# A nanobody against an ExbD/TolR family protein

The target was an ExbD/TolR family protein from Christiangramia.

Target sequence: MNSQTHIQTSEAFYINIFINAEEVYYVESEKTEIDNIEQKVSAIIRNKPFKIDQPVIYRIFADRNLPMATLIDLDRKLQEAYSENISRERYLLNTVEMNIDG

Starting nanobody, numbered sequentially along the chain: QVQLVESGGGLVQAGGTLKLSCAASGSISSIIDMAWYRQAPGKQRELVASIWSNGEINYADSVKGRFTISKDNAENTLYLRMNSLKPEDTAVYYCKAFVIVGGDARNYWGQGTQVTVSS

Predicted structure:
Amino acid sequence: MNSQTHIQTSEAFYINIFINAEEVYYVESEKTEIDNIEQKVSAIIRNKPFKIDQPVIYRIFADRNLPMATLIDLDRKLQEAYSENISRERYLLNTVEMNIDG
Amino acid sequence: QVQLVESGGGLVQAGGTLKLSCAASGSISSIIDMAWYRQAPGKQRELVASIWSNGEINYADSVKGRFTISKDNAENTLYLRMNSLKPEDTAVYYCKAFVIVGGDARNYWGQGTQVTVSS
Repeated sequence: MNSQTHIQTSEAFYINIFINAEEVYYVESEKTEIDNIEQKVSAIIRNKPFKIDQPVIYRIFADRNLPMATLIDLDRKLQEAYSENISRERYLLNTVEMNIDG
Repeated sequence: QVQLVESGGGLVQAGGTLKLSCAASGSISSIIDMAWYRQAPGKQRELVASIWSNGEINYADSVKGRFTISKDNAENTLYLRMNSLKPEDTAVYYCKAFVIVGGDARNYWGQGTQVTVSS
């Protein structure tokens, strides 16, 4: 039974979203088209293991040079994914290296 | 910085089982998620399985039902148990850690371990 030994002991359930300099989006490590973000995030929340009083937090890791409009569009998609307000944590990074072709 | 060392590869007959290990050391707290990739000769490196920071697991369609990814947080070790191996699974298998450090999001890779499945 692996689920208990592999879950981090964080109090919050984080959903990590990454946007690189080319405006390529990732939900966790999965490349996700902007129009599919709502479906992907909704599925993660729907399939979340139950834990009493556990907050859900979006962590958004974005290239610091992205236009504000890009971040606003993402926020709209996240609001569509879940009707209740979910807290956002936003991190502006120098580099977001999600491309793994090597 | 993070160091990743894979082990457990080898030669196995079709239908066999292998368990790969990836020991992580260094700046362990900087790791966001970990994954296994593989690269067969003449092909691009492809995702095999990943564990997200929230505990969710993803598999490539070609390995679903046969491979199991897991992580031992106490030992900072990522595993891949590979059952029902096929010749098509022959590849160098790489451990990857996605890391946030110094204002950058970066991938760190292990050296790779060879898996060869004979018919």

All structures and binding outcomes here were computed, with no affinity measurements behind them.

## Candidate 1: D104R

The CDR3 mutation D104R made predicted binding much weaker than in the starting design. The aspartate had rested against target T95 and hydrogen-bonded to both its side chain and backbone. With arginine, the binder could not be placed reliably. A long, positive side chain was probably a poor substitute for a short hydrogen-bond acceptor.

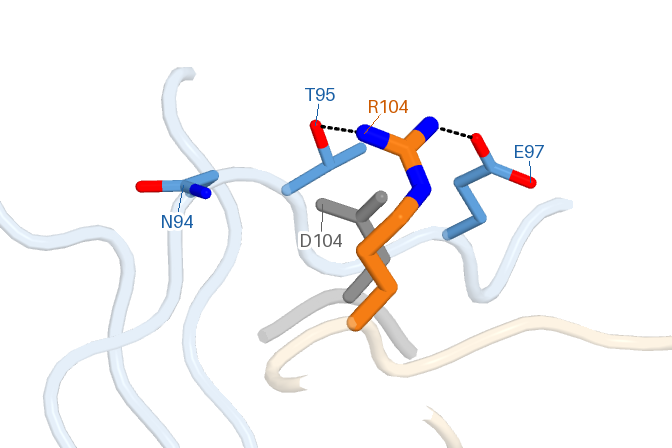
D104R with target N94, T95 and E97, showing the old side chain in gray, the new one in orange and target residues in blue. Only one of the repeated predictions is pictured each time, with dashes for its possible hydrogen bonds; only those that persist from model to model count as bonds in the text.

## Candidate 2: S50L

Predicted affinity was lower with S50L, in CDR2. The serine had only grazed target S29, yet leucine left the binding geometry uncertain. That marginal contact explained little, though the larger side chain may have lacked room.

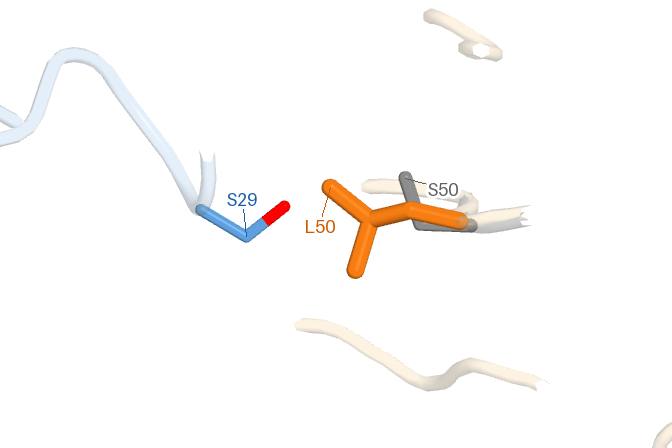
S50L, overlaid on the earlier design's pose, with target S29.

## Candidate 3: N54K

N54K, also in CDR2, weakened predicted binding. The asparagine had lain against target F13, and no dependable arrangement of the complex emerged with lysine. A compact, neutral residue may have suited this aromatic neighbor better than a long, charged one.

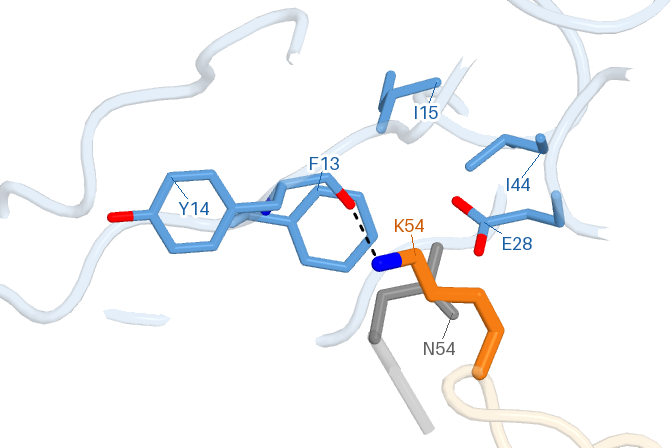
N54K with target F13, Y14, I15, E28 and I44.

## Candidate 4: G103E

With G103E in CDR3, predicted affinity was higher. Glycine had offered only a backbone hydrogen bond to the backbone of target N94. Glutamate kept it, added a further hydrogen bond to N94 and formed a salt bridge with target R64.

Elsewhere, binder I100 and A105 settled against target F18, and binder N107 bonded to the backbone of target M98. Binder W52 lost its hydrogen bond to target S29, and binder F98 its contact with target M98. The gain could have come from the charge pair, the rearrangement or both. G103E was carried forward.

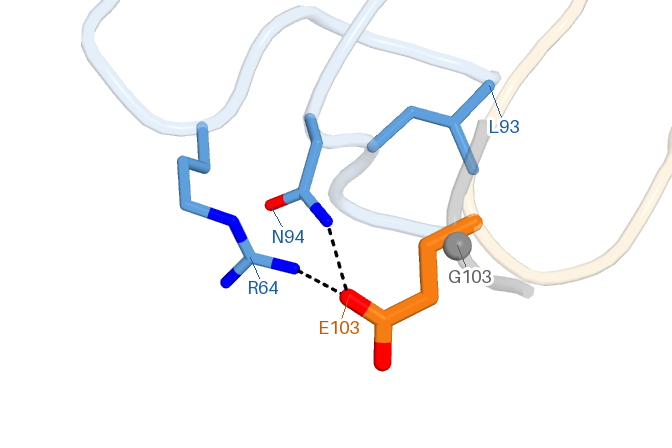
G103E with target R64, L93 and N94.

## Candidate 5: K96R

K96R, at the base of CDR3, left predicted affinity about level with the best design so far. A glancing contact with target N99 gave way to one with target I100. Binder F98 regained target M98 and binder R106 formed a salt bridge with target E97, while binder A105 lost target V96 and binder N107 lost a backbone hydrogen bond to target E97. These shifts may have offset one another, and lysine stayed.

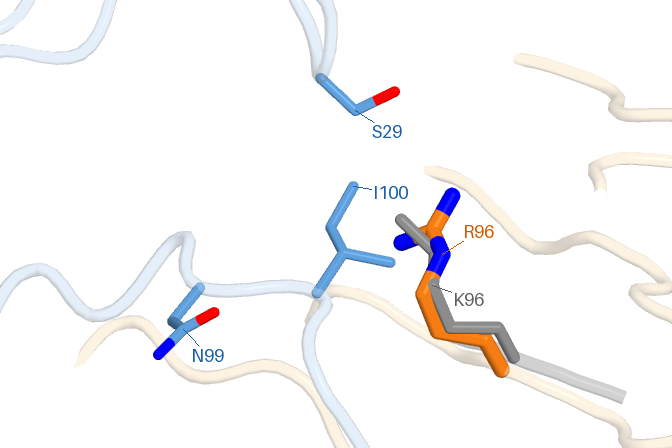
K96R with target S29, N99 and I100.

## Candidate 6: S53R

Predicted binding was much weaker after S53R in CDR2. Serine had hydrogen-bonded to target N16, whereas the arginine variant had no well-defined placement. Arginine's bulk, its positive charge or both probably conflicted with this polar site.

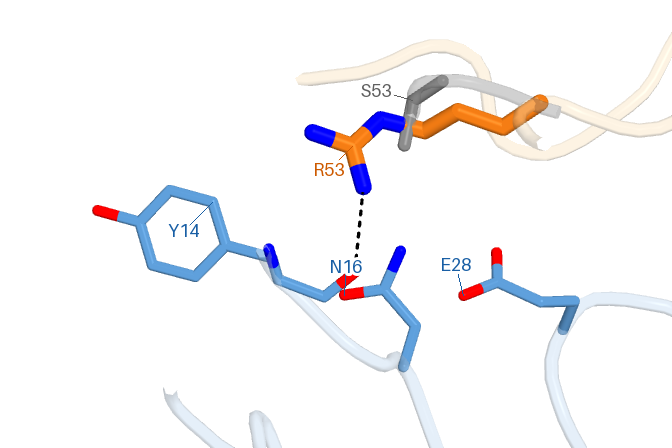
S53R with target Y14, N16 and E28.

## Candidate 7: F98P

The CDR3 mutation F98P lowered predicted affinity. Phenylalanine had packed against target F18, while proline met target M98 instead. Binder I100 also lost F18, and binder A105 and N107 lost contacts with target V96 and E97, respectively.

Binder I32 gained target F61 and binder N54 bonded to the backbone of target Y14, but binder D33 came near the similarly charged target E28. Poorer coverage of F18 was a plausible cost, as was proline's constraint on the backbone.

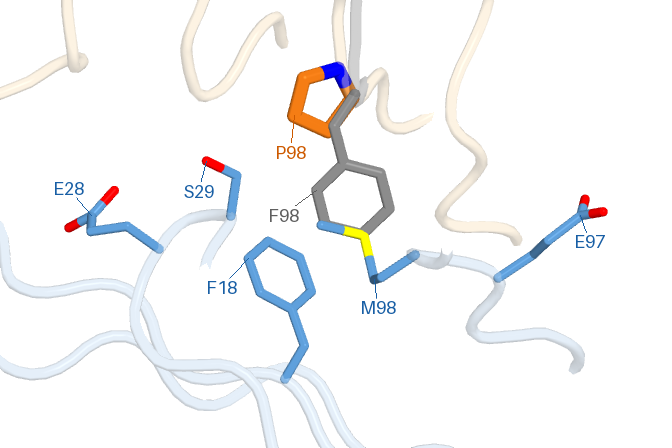
F98P with target F18, E28, S29, E97 and M98.

## Candidate 8: I32W

I32W, in CDR1, gave weaker predicted binding. Tryptophan kept isoleucine's contacts with target N16 and F18 and also reached target R59. Binder F98 gained target M98, and binder R106 paired with target E97. However, binder A105 came away from target F18 and V96, and binder N107 lost its bond to the backbone of target M98. The large ring may have extended its own reach at the expense of CDR3's fit.

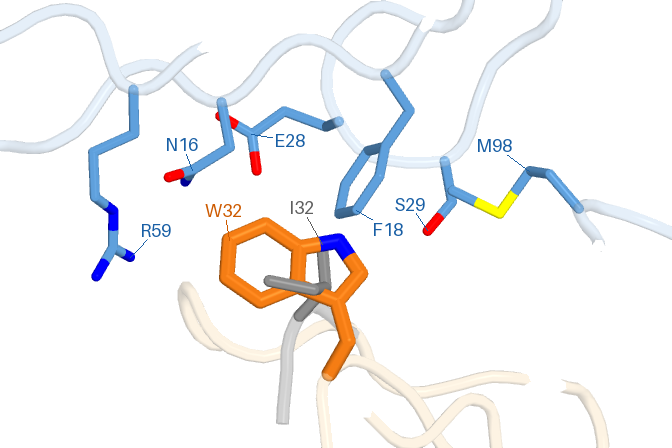
I32W with target N16, F18, E28, S29, R59 and M98.

## Candidate 9: D33K

Reversing a CDR1 charge with D33K lowered predicted affinity. In the best design so far, aspartate hydrogen-bonded to target S29, which lysine merely brushed. Binder N107 also lost its bond to the backbone of target M98. New packing of binder Y37 on target G102 and binder F98 on target M98 apparently did not compensate.

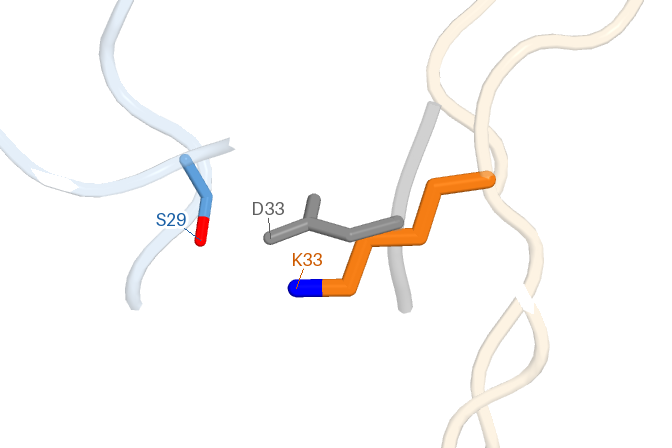
D33K with target S29.

## Candidate 10: D33A

Predicted binding was weaker with D33A. Alanine's methyl group could not supply the hydrogen bond to target S29, and the binder's position became uncertain. This suggested that lysine's size and charge had not been the whole problem, and that aspartate itself contributed.

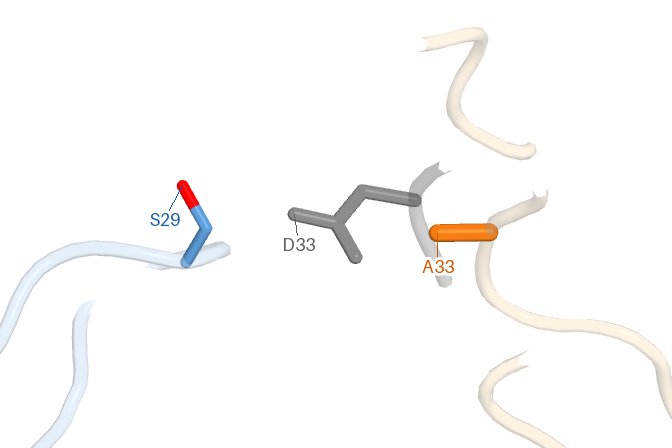
D33A with target S29.

## Candidate 11: N54P

N54P made predicted affinity much lower. Where asparagine had packed against target F13, proline yielded no trustworthy model of the complex. The penalty exceeded that of lysine, perhaps because proline restricts the backbone and removes an amide hydrogen, either of which could have distorted CDR2.

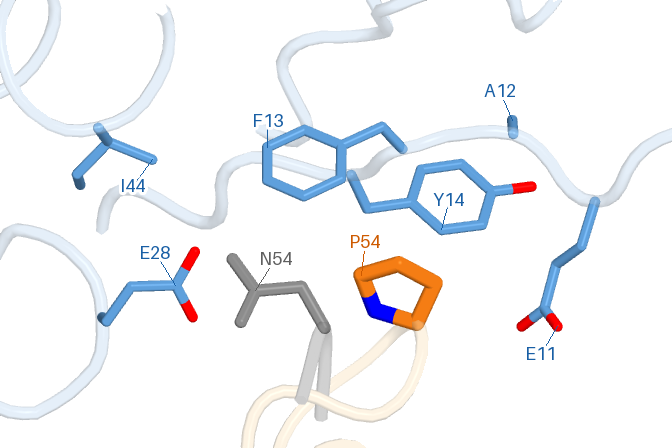
N54P with target E11, A12, F13, Y14, E28 and I44.

## Candidate 12: D33E

Lengthening the CDR1 acid with D33E weakened predicted binding. Glutamate lost the hydrogen bond to target S29 and found no lasting partner. Binder I100 lost target F18 and binder A105 lost target V96, although binder F98 gained target M98. Binder N107 moved its hydrogen bond from the backbone of target M98 to that of E97.

Together with the lysine and alanine variants, this implied that negative charge alone was insufficient, and that aspartate's particular reach mattered.

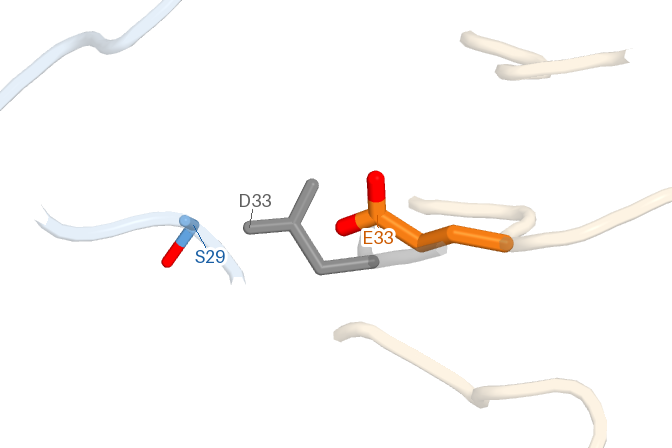
D33E with target S29.

## Candidate 13: F98L

Predicted binding became stronger with F98L in CDR3. Leucine preserved the contact with target F18 and added packing against target S29 and M98. Binder R106 gained a salt bridge with target E97, while binder A105 lost target V96 and binder N107 lost its backbone bond to E97.

Leucine probably fitted between F18 and M98 better than either the flat phenyl ring or proline, which had given up F18. The best design so far now carried G103E and F98L.

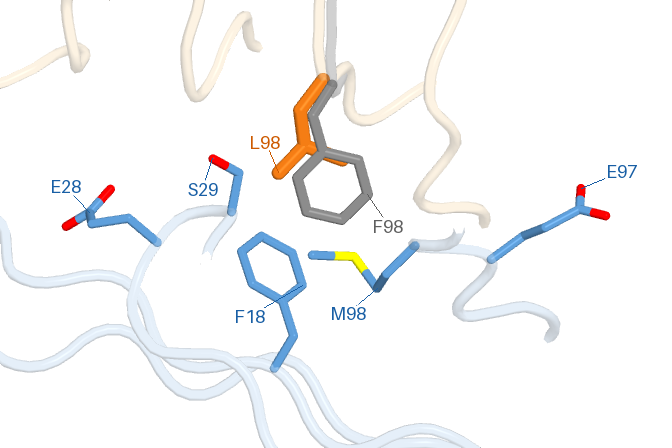
F98L with target F18, E28, S29, E97 and M98.

## Candidate 14: E103G

Restoring glycine with E103G left predicted affinity essentially unchanged. The salt bridge to target R64 and the extra hydrogen bond to target N94 disappeared, but the backbone bond to N94 remained, and binder A105 regained target V96.

Glutamate's earlier advantage therefore seemed to depend on context: with leucine at binder position 98, the salt bridge appeared dispensable. As the reversal brought no gain, E103 was retained.

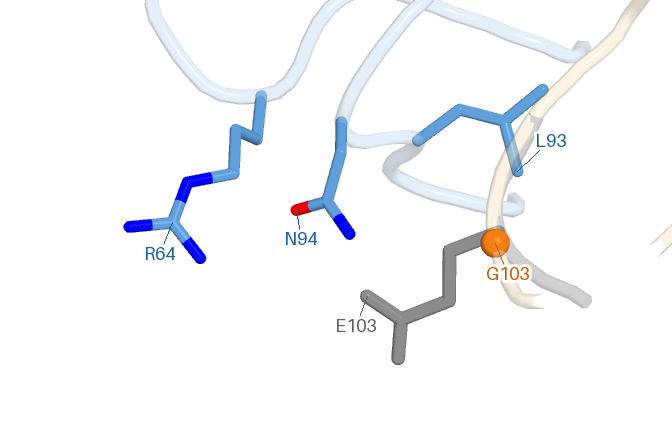
E103G with target R64, L93 and N94.

## Candidate 15: N107D

The CDR3 mutation N107D produced much weaker predicted binding. Asparagine had hydrogen-bonded to the backbone of target M98 and N99. Aspartate instead lay against M98 and made a backbone-to-backbone bond with target E97. Binder R106 gained target T95, while binder L98 lost target S29.

Asparagine's amide can donate hydrogen bonds to backbone carbonyls, which the similarly shaped carboxylate cannot. That difference probably explained the loss, possibly along with repulsion from target E97.

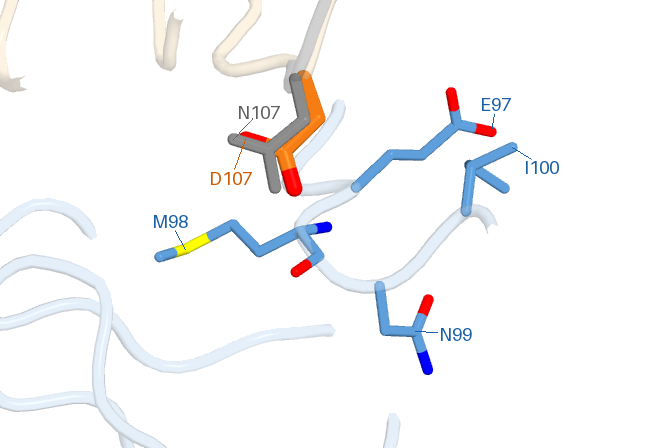
N107D with target E97, M98, N99 and I100.

## Candidate 16: K96G

Predicted affinity was lower with K96G. Lysine had only skimmed target S29 in the best design so far, and glycine made no consistent contact. However, binder framework residue W109 lost its packing against target I100. Since arginine had been tolerated, a long side chain here may have supported the surrounding binder structure.

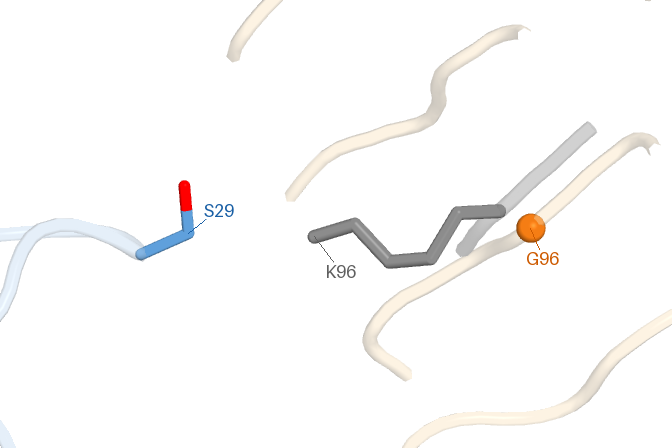
K96G with target S29.

## Candidate 17: S53D

S53D, in CDR2, gave higher predicted affinity. Aspartate kept serine's hydrogen bond to target N16 and added a salt bridge with target R59, despite lying near the negative target E28. Binder I32 gained packing against E28, and binder W52 gained a hydrogen bond to target S29 and contact with target K40.

Attraction to R59 plausibly outweighed repulsion from E28, a reading consistent with arginine's poor showing at this position. S53D was kept.

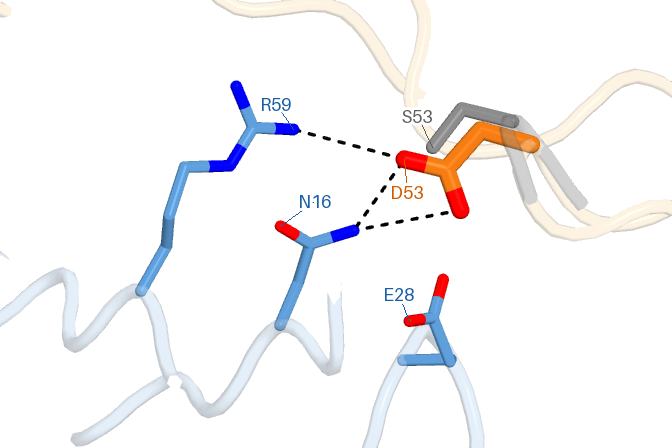
S53D with target N16, E28 and R59.

## The final design

The best design overall combined S53D, F98L and G103E. Its predicted binding was much stronger than that of the starting nanobody, and its interface was modelled with confidence.

Final sequence: QVQLVESGGGLVQAGGTLKLSCAASGSISSIIDMAWYRQAPGKQRELVASIWDNGEINYADSVKGRFTISKDNAENTLYLRMNSLKPEDTAVYYCKALVIVGEDARNYWGQGTQVTVSS

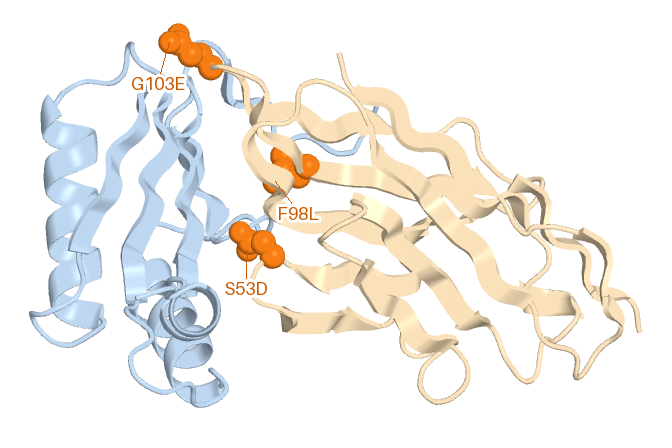
The final complex, with the target in pale blue, the binder in pale orange and the side chains changed by S53D, F98L and G103E as orange spheres.

## What this target wants from a binder

The predictions favored a CDR3 that ran along target N94 to N99, held by backbone hydrogen bonds from binder positions 103 and 105. They favored a short acceptor, D104, at target T95 and an amide donor, N107, at the backbone of target M98 and N99. Binder R106 paired with target E97 and binder E103 with target R64, although glycine served about equally at 103 once L98 was present.

Around target F18, the preference was for aliphatic side chains: binder I32, L98, I100 and A105. In the framework, aromatic Y37 and W109 covered target I100. In CDR1 and CDR2, short polar residues were favored, with D33 at target S29, D53 at target N16 and R59, and N54 at target F13, beside the broad packing of binder W52.

The predictions argued most strongly against arginine at binder positions 53 and 104, proline at 54 and aspartate at 107. They also disfavored extra bulk at 32 and 50, lysine at 54, glycine at 96, proline at 98 and every tested replacement of D33.